The target is a GIY-YIG domain-containing protein from Spirochaeta thermophila.

Target sequence: MLAWYTWRPVDGIPSHRLPDTPSVYRLRLVDGTGRPVPIPRFLGIDEEGILHVGRARSIRRRLLRFHEALRRRRARHAEGKLAFFLLKNVEAFARRIEEGEWAIQYTYVCLTSPSEAKRQEEWLLKCYFKRYGELPPLNRELPHGMVRWQDLSCEGEERAQ

Starting binder sequence: MTKKEAFEKLKNAENSDEYYDAYAERTRLGEIQFLKGMGFPVDDKVLEYLKADEEEMRRKYRR

All structures and binding effects described here come from computer prediction, not laboratory measurement.

Phe34, in the binder's second helix, rests against the target's Ile39 and Pro137. Is isoleucine in place of Phe34 likely to make the binder stickier toward the target?

No, likely less sticky. The model cannot place this variant reliably, so its contacts are unknown, though isoleucine may be too small for the site. The parent sequence, meaning the best design so far, remains the starting binder.

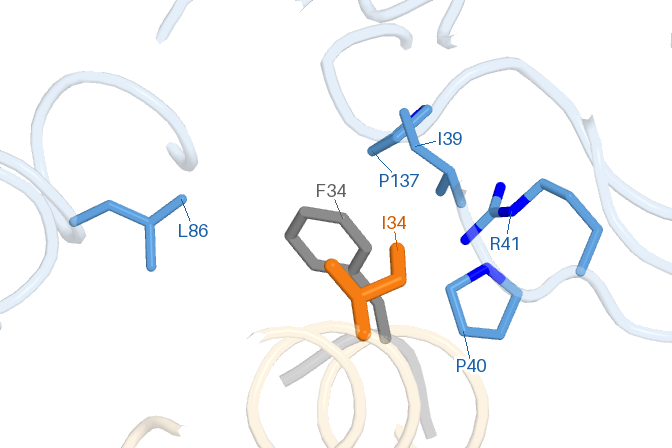
Isoleucine in place of Phe34 near the target's Ile39 and Pro137, with the old side chain gray, the new one orange and target residues blue. Here and below, any dashes link polar atoms that lie close in one sampled model; the text goes by what most predictions agree on, which may be fewer bonds.

With the binder's Phe34 still against the target's Ile39 and Pro137, is tryptophan in its place likely to strengthen binding?

Yes, likely. Trp34 keeps those partners and also reaches the target's Leu86, suggesting that a broader ring fills this hydrophobic site better. The gain comes even though the binder's Tyr49 loses a hydrogen bond to the backbone of the target's Leu82. Trp34 enters the parent sequence.

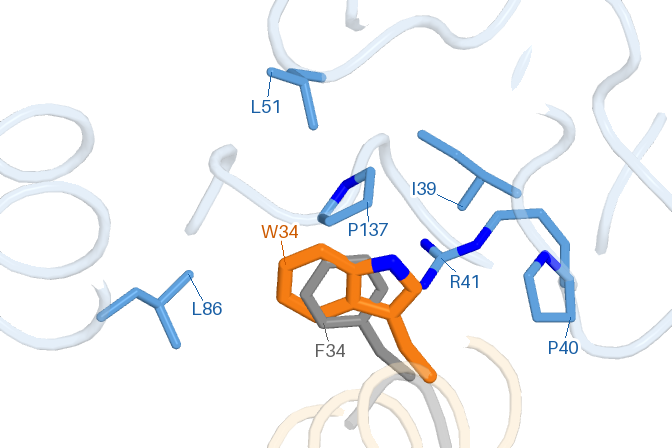
Tryptophan in place of Phe34, with the target's Ile39, Leu86 and Pro137.

The binder's Phe7, in the first helix, touches the target's Phe42, Gly133 and Trp149. Its Glu31, in the second, meets the target's Pro137, and its Lys60, in the third, forms a salt bridge with the target's Glu141. Will the target be bound less tightly with isoleucine in place of Phe7, asparagine in place of Glu31 and alanine in place of Lys60?

Yes, less tightly, the model predicts. Ile7 misses Gly133, Asn31 only grazes the target's Leu82 and Pro137, and Ala60 has no lasting partner. Any of these could contribute, and all three swaps are dropped.

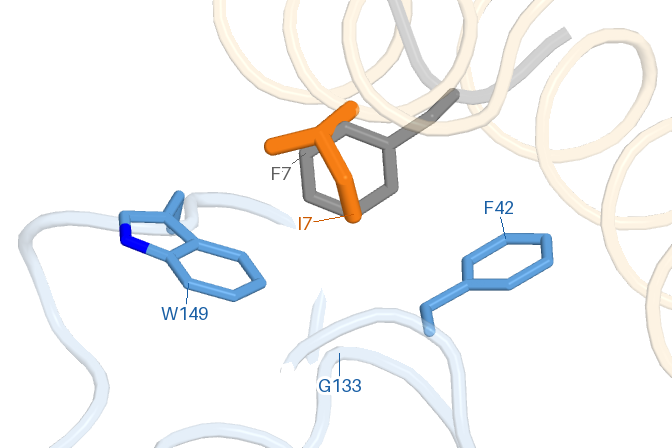
Isoleucine in place of Phe7, with the target's Phe42, Gly133 and Trp149.

Phe40, on a binder loop, nestles among the target's Val90, Ala92, Phe93 and Trp102. Does tyrosine in place of Phe40 make the association less stable?

Yes, the predicted association becomes far less stable, and the swap is discarded. No dependable bound structure emerges, so the reason is uncertain. The added hydroxyl may lack room or a hydrogen-bond partner in these oily surroundings.

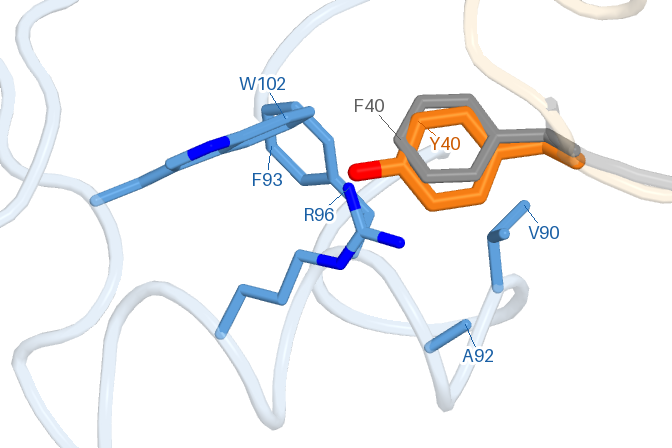
Tyrosine in place of Phe40, with the target's Val90, Ala92, Phe93 and Trp102.

Val46, in the binder's third helix, leans on the target's Phe85. Is alanine in place of Val46 likely to make the binder stickier?

No, likely less sticky. Ala46 only brushes Phe85, and the binder's Met38 loses touch with the target's Ile39. New contacts elsewhere apparently do not make up for the thinner packing, so valine stays.

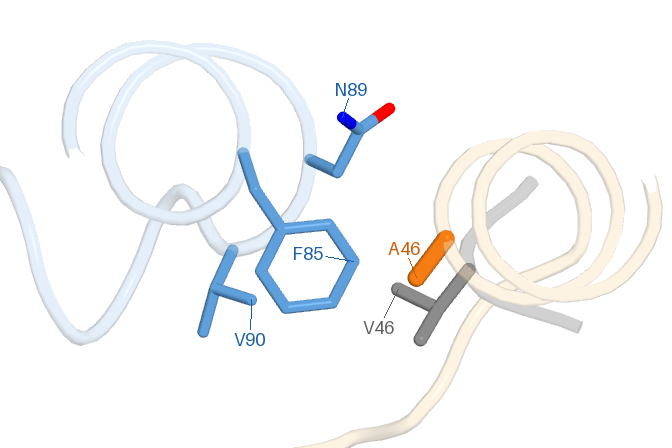
Alanine in place of Val46, with the target's Phe85, Asn89 and Val90.

Lys3, in the binder's first helix, lies against the target's Phe42 and forms a salt bridge with its Glu134. Is leucine in place of Lys3 likely to strengthen binding?

Yes, likely. Leu3 gives up the salt bridge but stays on Phe42, which the binder's Lys4 now touches too. A compact hydrophobic side chain may suit that ring well enough to outweigh the lost charge pair. Leu3 is carried forward.

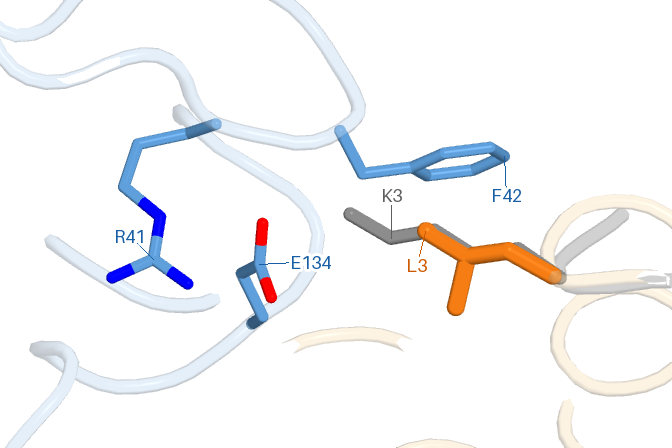
Leucine in place of Lys3, with the target's Arg41, Phe42 and Glu134.

Tyr19, in the binder's second helix, contacts the target's Leu142 and Arg148. Will the target be bound less tightly with phenylalanine in place of Tyr19?

No, the prediction is tighter binding. Phe19 keeps those contacts and adds the target's Met146 and Val147. The binder's Ser16 and Tyr20 also reach Val147, and Tyr20 hydrogen-bonds to the Met146 backbone. Removing the hydroxyl perhaps lets this target loop settle closer around the ring. Phe19 joins the parent sequence.

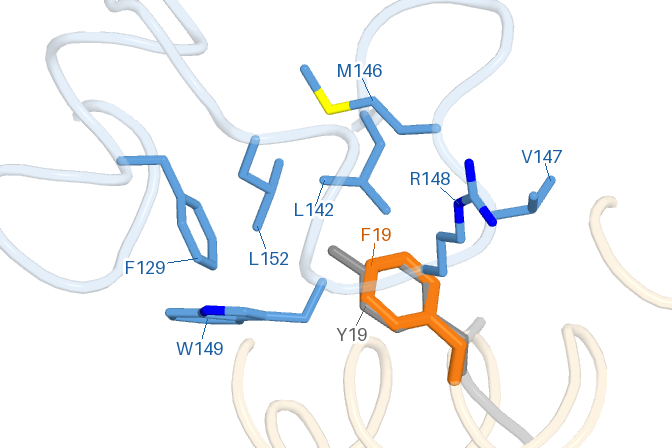
Phenylalanine in place of Tyr19, with the target's Leu142, Met146, Val147 and Arg148.

The binder's Glu31 now touches the target's Pro137 and Arg140, forming a salt bridge with the arginine. Does leucine in place of Glu31 make the association less stable?

Yes, it is predicted to become much less stable. Leu31 contacts the target's Leu82 and Pro137 but leaves Arg140. The extra hydrophobic contact seems a poor trade for an acid beside that positive charge, and Glu31 is retained.

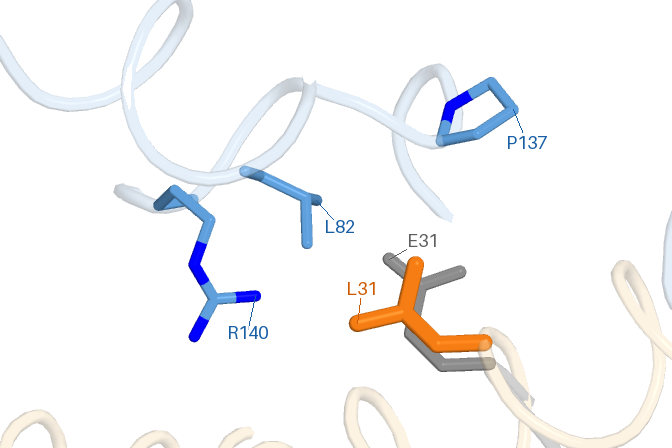
Leucine in place of Glu31, with the target's Leu82, Pro137 and Arg140.

The binder's Tyr23, in the second helix, touches the target's Phe129 and Leu142 and hydrogen-bonds to its Arg140 backbone. The binder's Trp34 meets the target's Ile39, Pro40, Leu86 and Pro137, while its Val46 meets the target's Phe85. Is phenylalanine in place of both Tyr23 and Trp34, with isoleucine in place of Val46, likely to make the binder stickier?

No, likely less sticky, and none of these swaps is kept. Phe23 gains the target's Leu135 but loses the hydrogen bond. Phe34 misses Pro40 and Leu86, and Ile46 only skims the target's Phe85, Asn89 and Val90. The result fits the earlier preference for tryptophan, but this trial cannot separate the three effects.

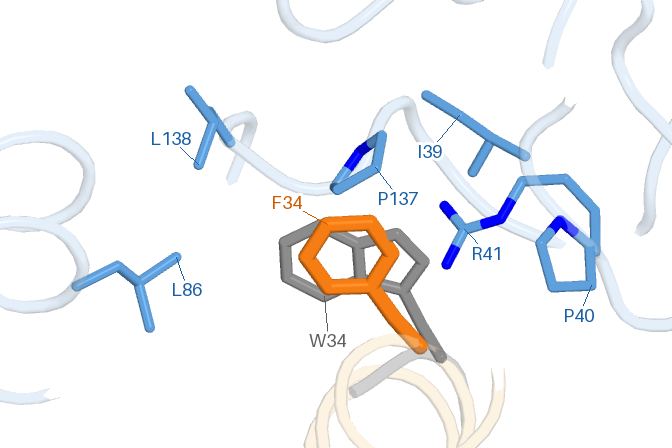
Phenylalanine in place of Trp34, with the target's Ile39, Pro40, Leu86 and Pro137.

The binder's Phe19 sits against the target's Leu142, Met146, Val147 and Arg148. Is alanine in place of Phe19 likely to strengthen binding?

No, it probably weakens it greatly. Ala19 reaches only Val147, and the binder's Ser16 and Tyr20 lose their hold on that loop. Taken with the tyrosine comparison, this suggests the site wants a bulky ring without a polar tip. Phenylalanine stays.

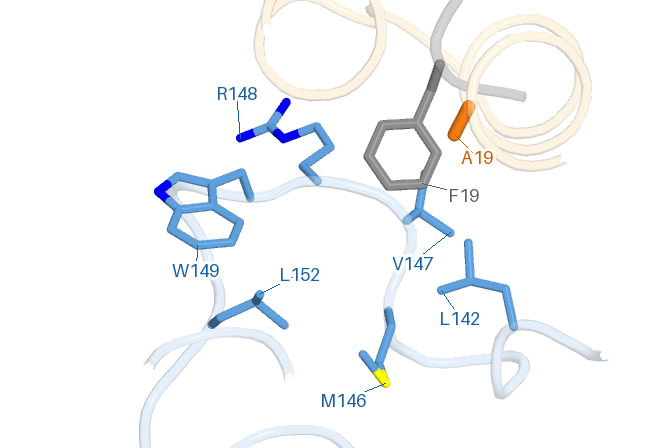
Alanine in place of Phe19, with the target's Leu142, Met146, Val147 and Arg148.

The binder's Lys4, in the first helix, touches the target's Phe42. In the third helix, its Tyr49 lies on the target's Leu82 and Phe85, and its Asp53 forms a salt bridge with the target's Arg140. Will the target be bound less tightly with arginine in place of Lys4, phenylalanine in place of Tyr49 and glutamate in place of Asp53?

No, more tightly, according to the model. Arg4 stays on Phe42, Phe49 adds the target's Lys81, and Glu53 forms salt bridges with both Lys81 and Arg140. The binder's Lys45 also meets Phe85. Glutamate's longer reach plausibly helps, but the credit belongs to the set, and all three swaps enter the parent sequence.

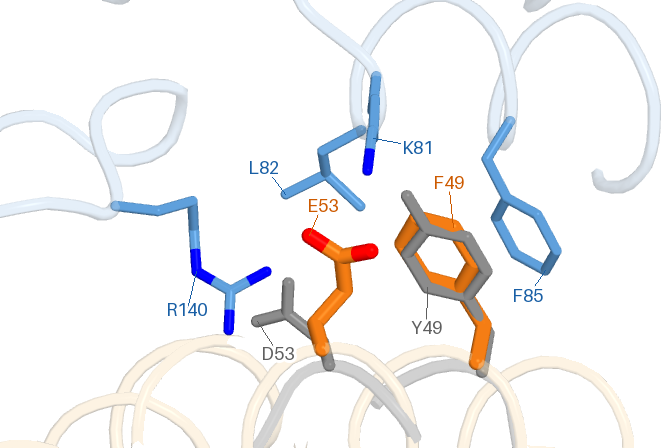
Phenylalanine in place of Tyr49 and glutamate in place of Asp53, with the target's Lys81, Leu82, Phe85 and Arg140.

In this parent sequence, Glu31 touches the target's Arg140 without forming a salt bridge. Does leucine in place of Glu31 make the association less stable here?

Yes, again far less stable in the prediction, so the swap is rejected. Leu31 once more trades Arg140 for the target's Leu82 and Pro137. A broken salt bridge therefore cannot be the whole explanation. Glutamate may help simply by placing negative charge near the arginine.

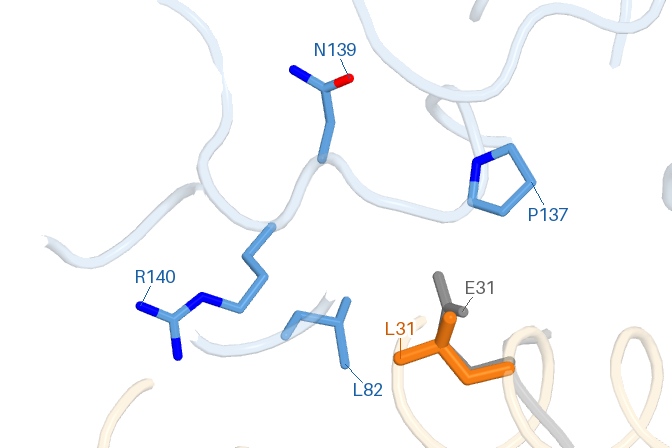
Leucine in place of Glu31, with the target's Leu82, Pro137, Asn139 and Arg140.

The binder's Phe7 still touches the target's Phe42, Gly133 and Trp149. Is isoleucine in place of Phe7, this time alone, likely to make the binder stickier?

No, likely much less sticky. Ile7 keeps Phe42 and Trp149 but misses Gly133, while the binder's Leu10 and Lys45 lose the target's Phe129 and Phe85, respectively. A flat ring can lie close against glycine, which has no side chain, and branched isoleucine probably cannot match that fit. Phe7 remains.

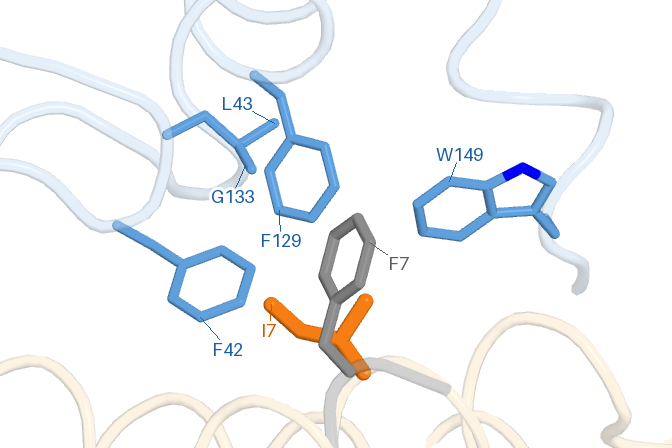
Isoleucine in place of Phe7, with the target's Phe42, Phe129, Gly133 and Trp149.

The binder's Leu3 rests on the target's Phe42. Is tyrosine in place of Leu3 likely to strengthen binding?

No, it probably weakens it sharply, and leucine is kept. Tyr3 holds on to Phe42 and adds a hydrogen bond to the target's Glu134, so the contacts do not explain the drop. Notably, both lysine and tyrosine engage Glu134 from this position, yet both fare worse than leucine.

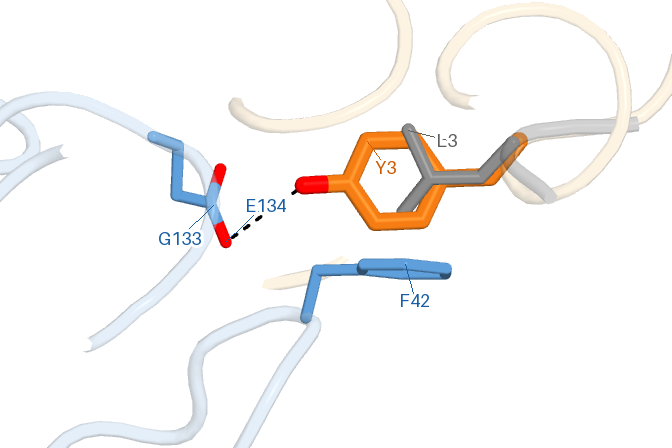
Tyrosine in place of Leu3, with the target's Phe42, Gly133 and Glu134.

The binder's Glu53 forms salt bridges with the target's Lys81 and Arg140. Will the target be bound less tightly with phenylalanine in place of Glu53?

Yes, binding is expected to loosen. Phe53 lies against the target's Leu82 and Arg140, but an uncharged ring cannot form salt bridges. This positive patch appears to prefer an acid, and the parent sequence keeps Glu53.

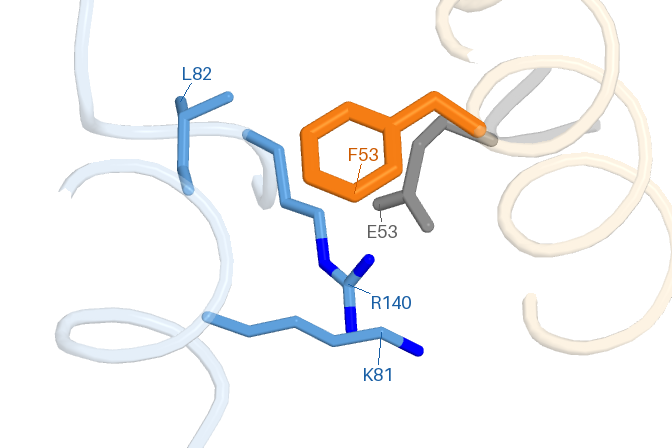
Phenylalanine in place of Glu53, with the target's Lys81, Leu82 and Arg140.

The binder's Trp34 sits against the target's Ile39, Leu86 and Pro137. Does arginine in place of Trp34 make the association less stable?

Yes, the computed association becomes far less stable. Arg34 forms a salt bridge with the target's Glu134, but it leaves the hydrophobic site and comes near the like charge of the target's Arg41. Lost packing and repulsion probably outweigh the new pairing, so tryptophan stays.

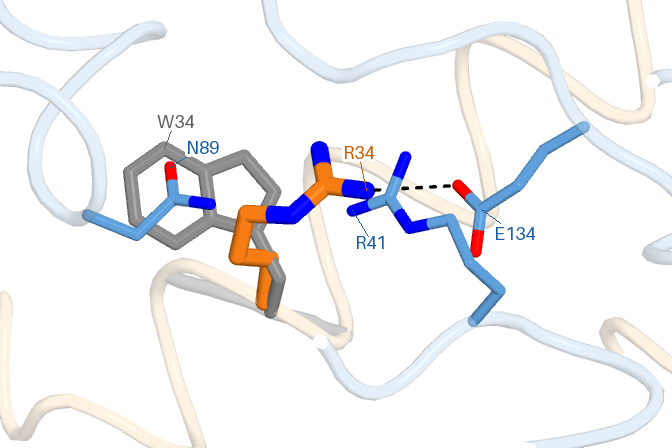
Arginine in place of Trp34, with the old binder overlaid on the new pose and the target's Arg41, Asn89 and Glu134 drawn.

The best design overall comes from the eleventh trial and carries Leu3, Arg4, Phe19, Trp34, Phe49 and Glu53. It is predicted to bind far better than the starting binder, and its interface is modelled with confidence.

Final binder sequence: MTLREAFEKLKNAENSDEFYDAYAERTRLGEIQWLKGMGFPVDDKVLEFLKAEEEEMRRKYRR

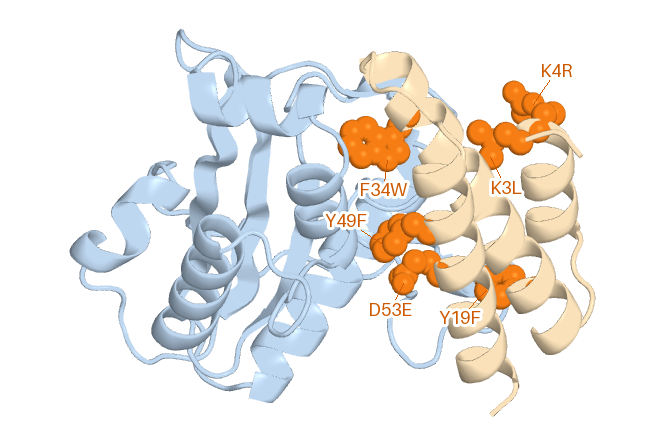
The whole final complex, with the target pale blue, the binder pale orange and the side chains that differ from the start as orange spheres.

Against this target, the predictions favor well-fitted aromatic side chains at four binder positions. These are Phe7 against the target's Phe42, Gly133 and Trp149; Phe19 against its Leu142 and the loop around Val147; Trp34 against its Ile39, Leu86 and Pro137; and Phe40 among its Val90, Phe93 and Trp102. Smaller hydrophobic residues support them, with binder Leu3 on the target's Phe42 and binder Val46 on its Phe85.

The predictions also favor acids at binder positions 31 and 53, facing the target's Arg140 and, for Glu53, its Lys81. The case for Arg4, Phe49 and glutamate over aspartate at 53 rests only on their joint result.

In the binder, they argue against shrinking positions 7, 19, 34 or 46, adding a ring hydroxyl at 19 or 40, and replacing either acid with a hydrophobic residue. They also disfavor tyrosine at 3 and arginine at 34, even though each gains a polar bond to the target.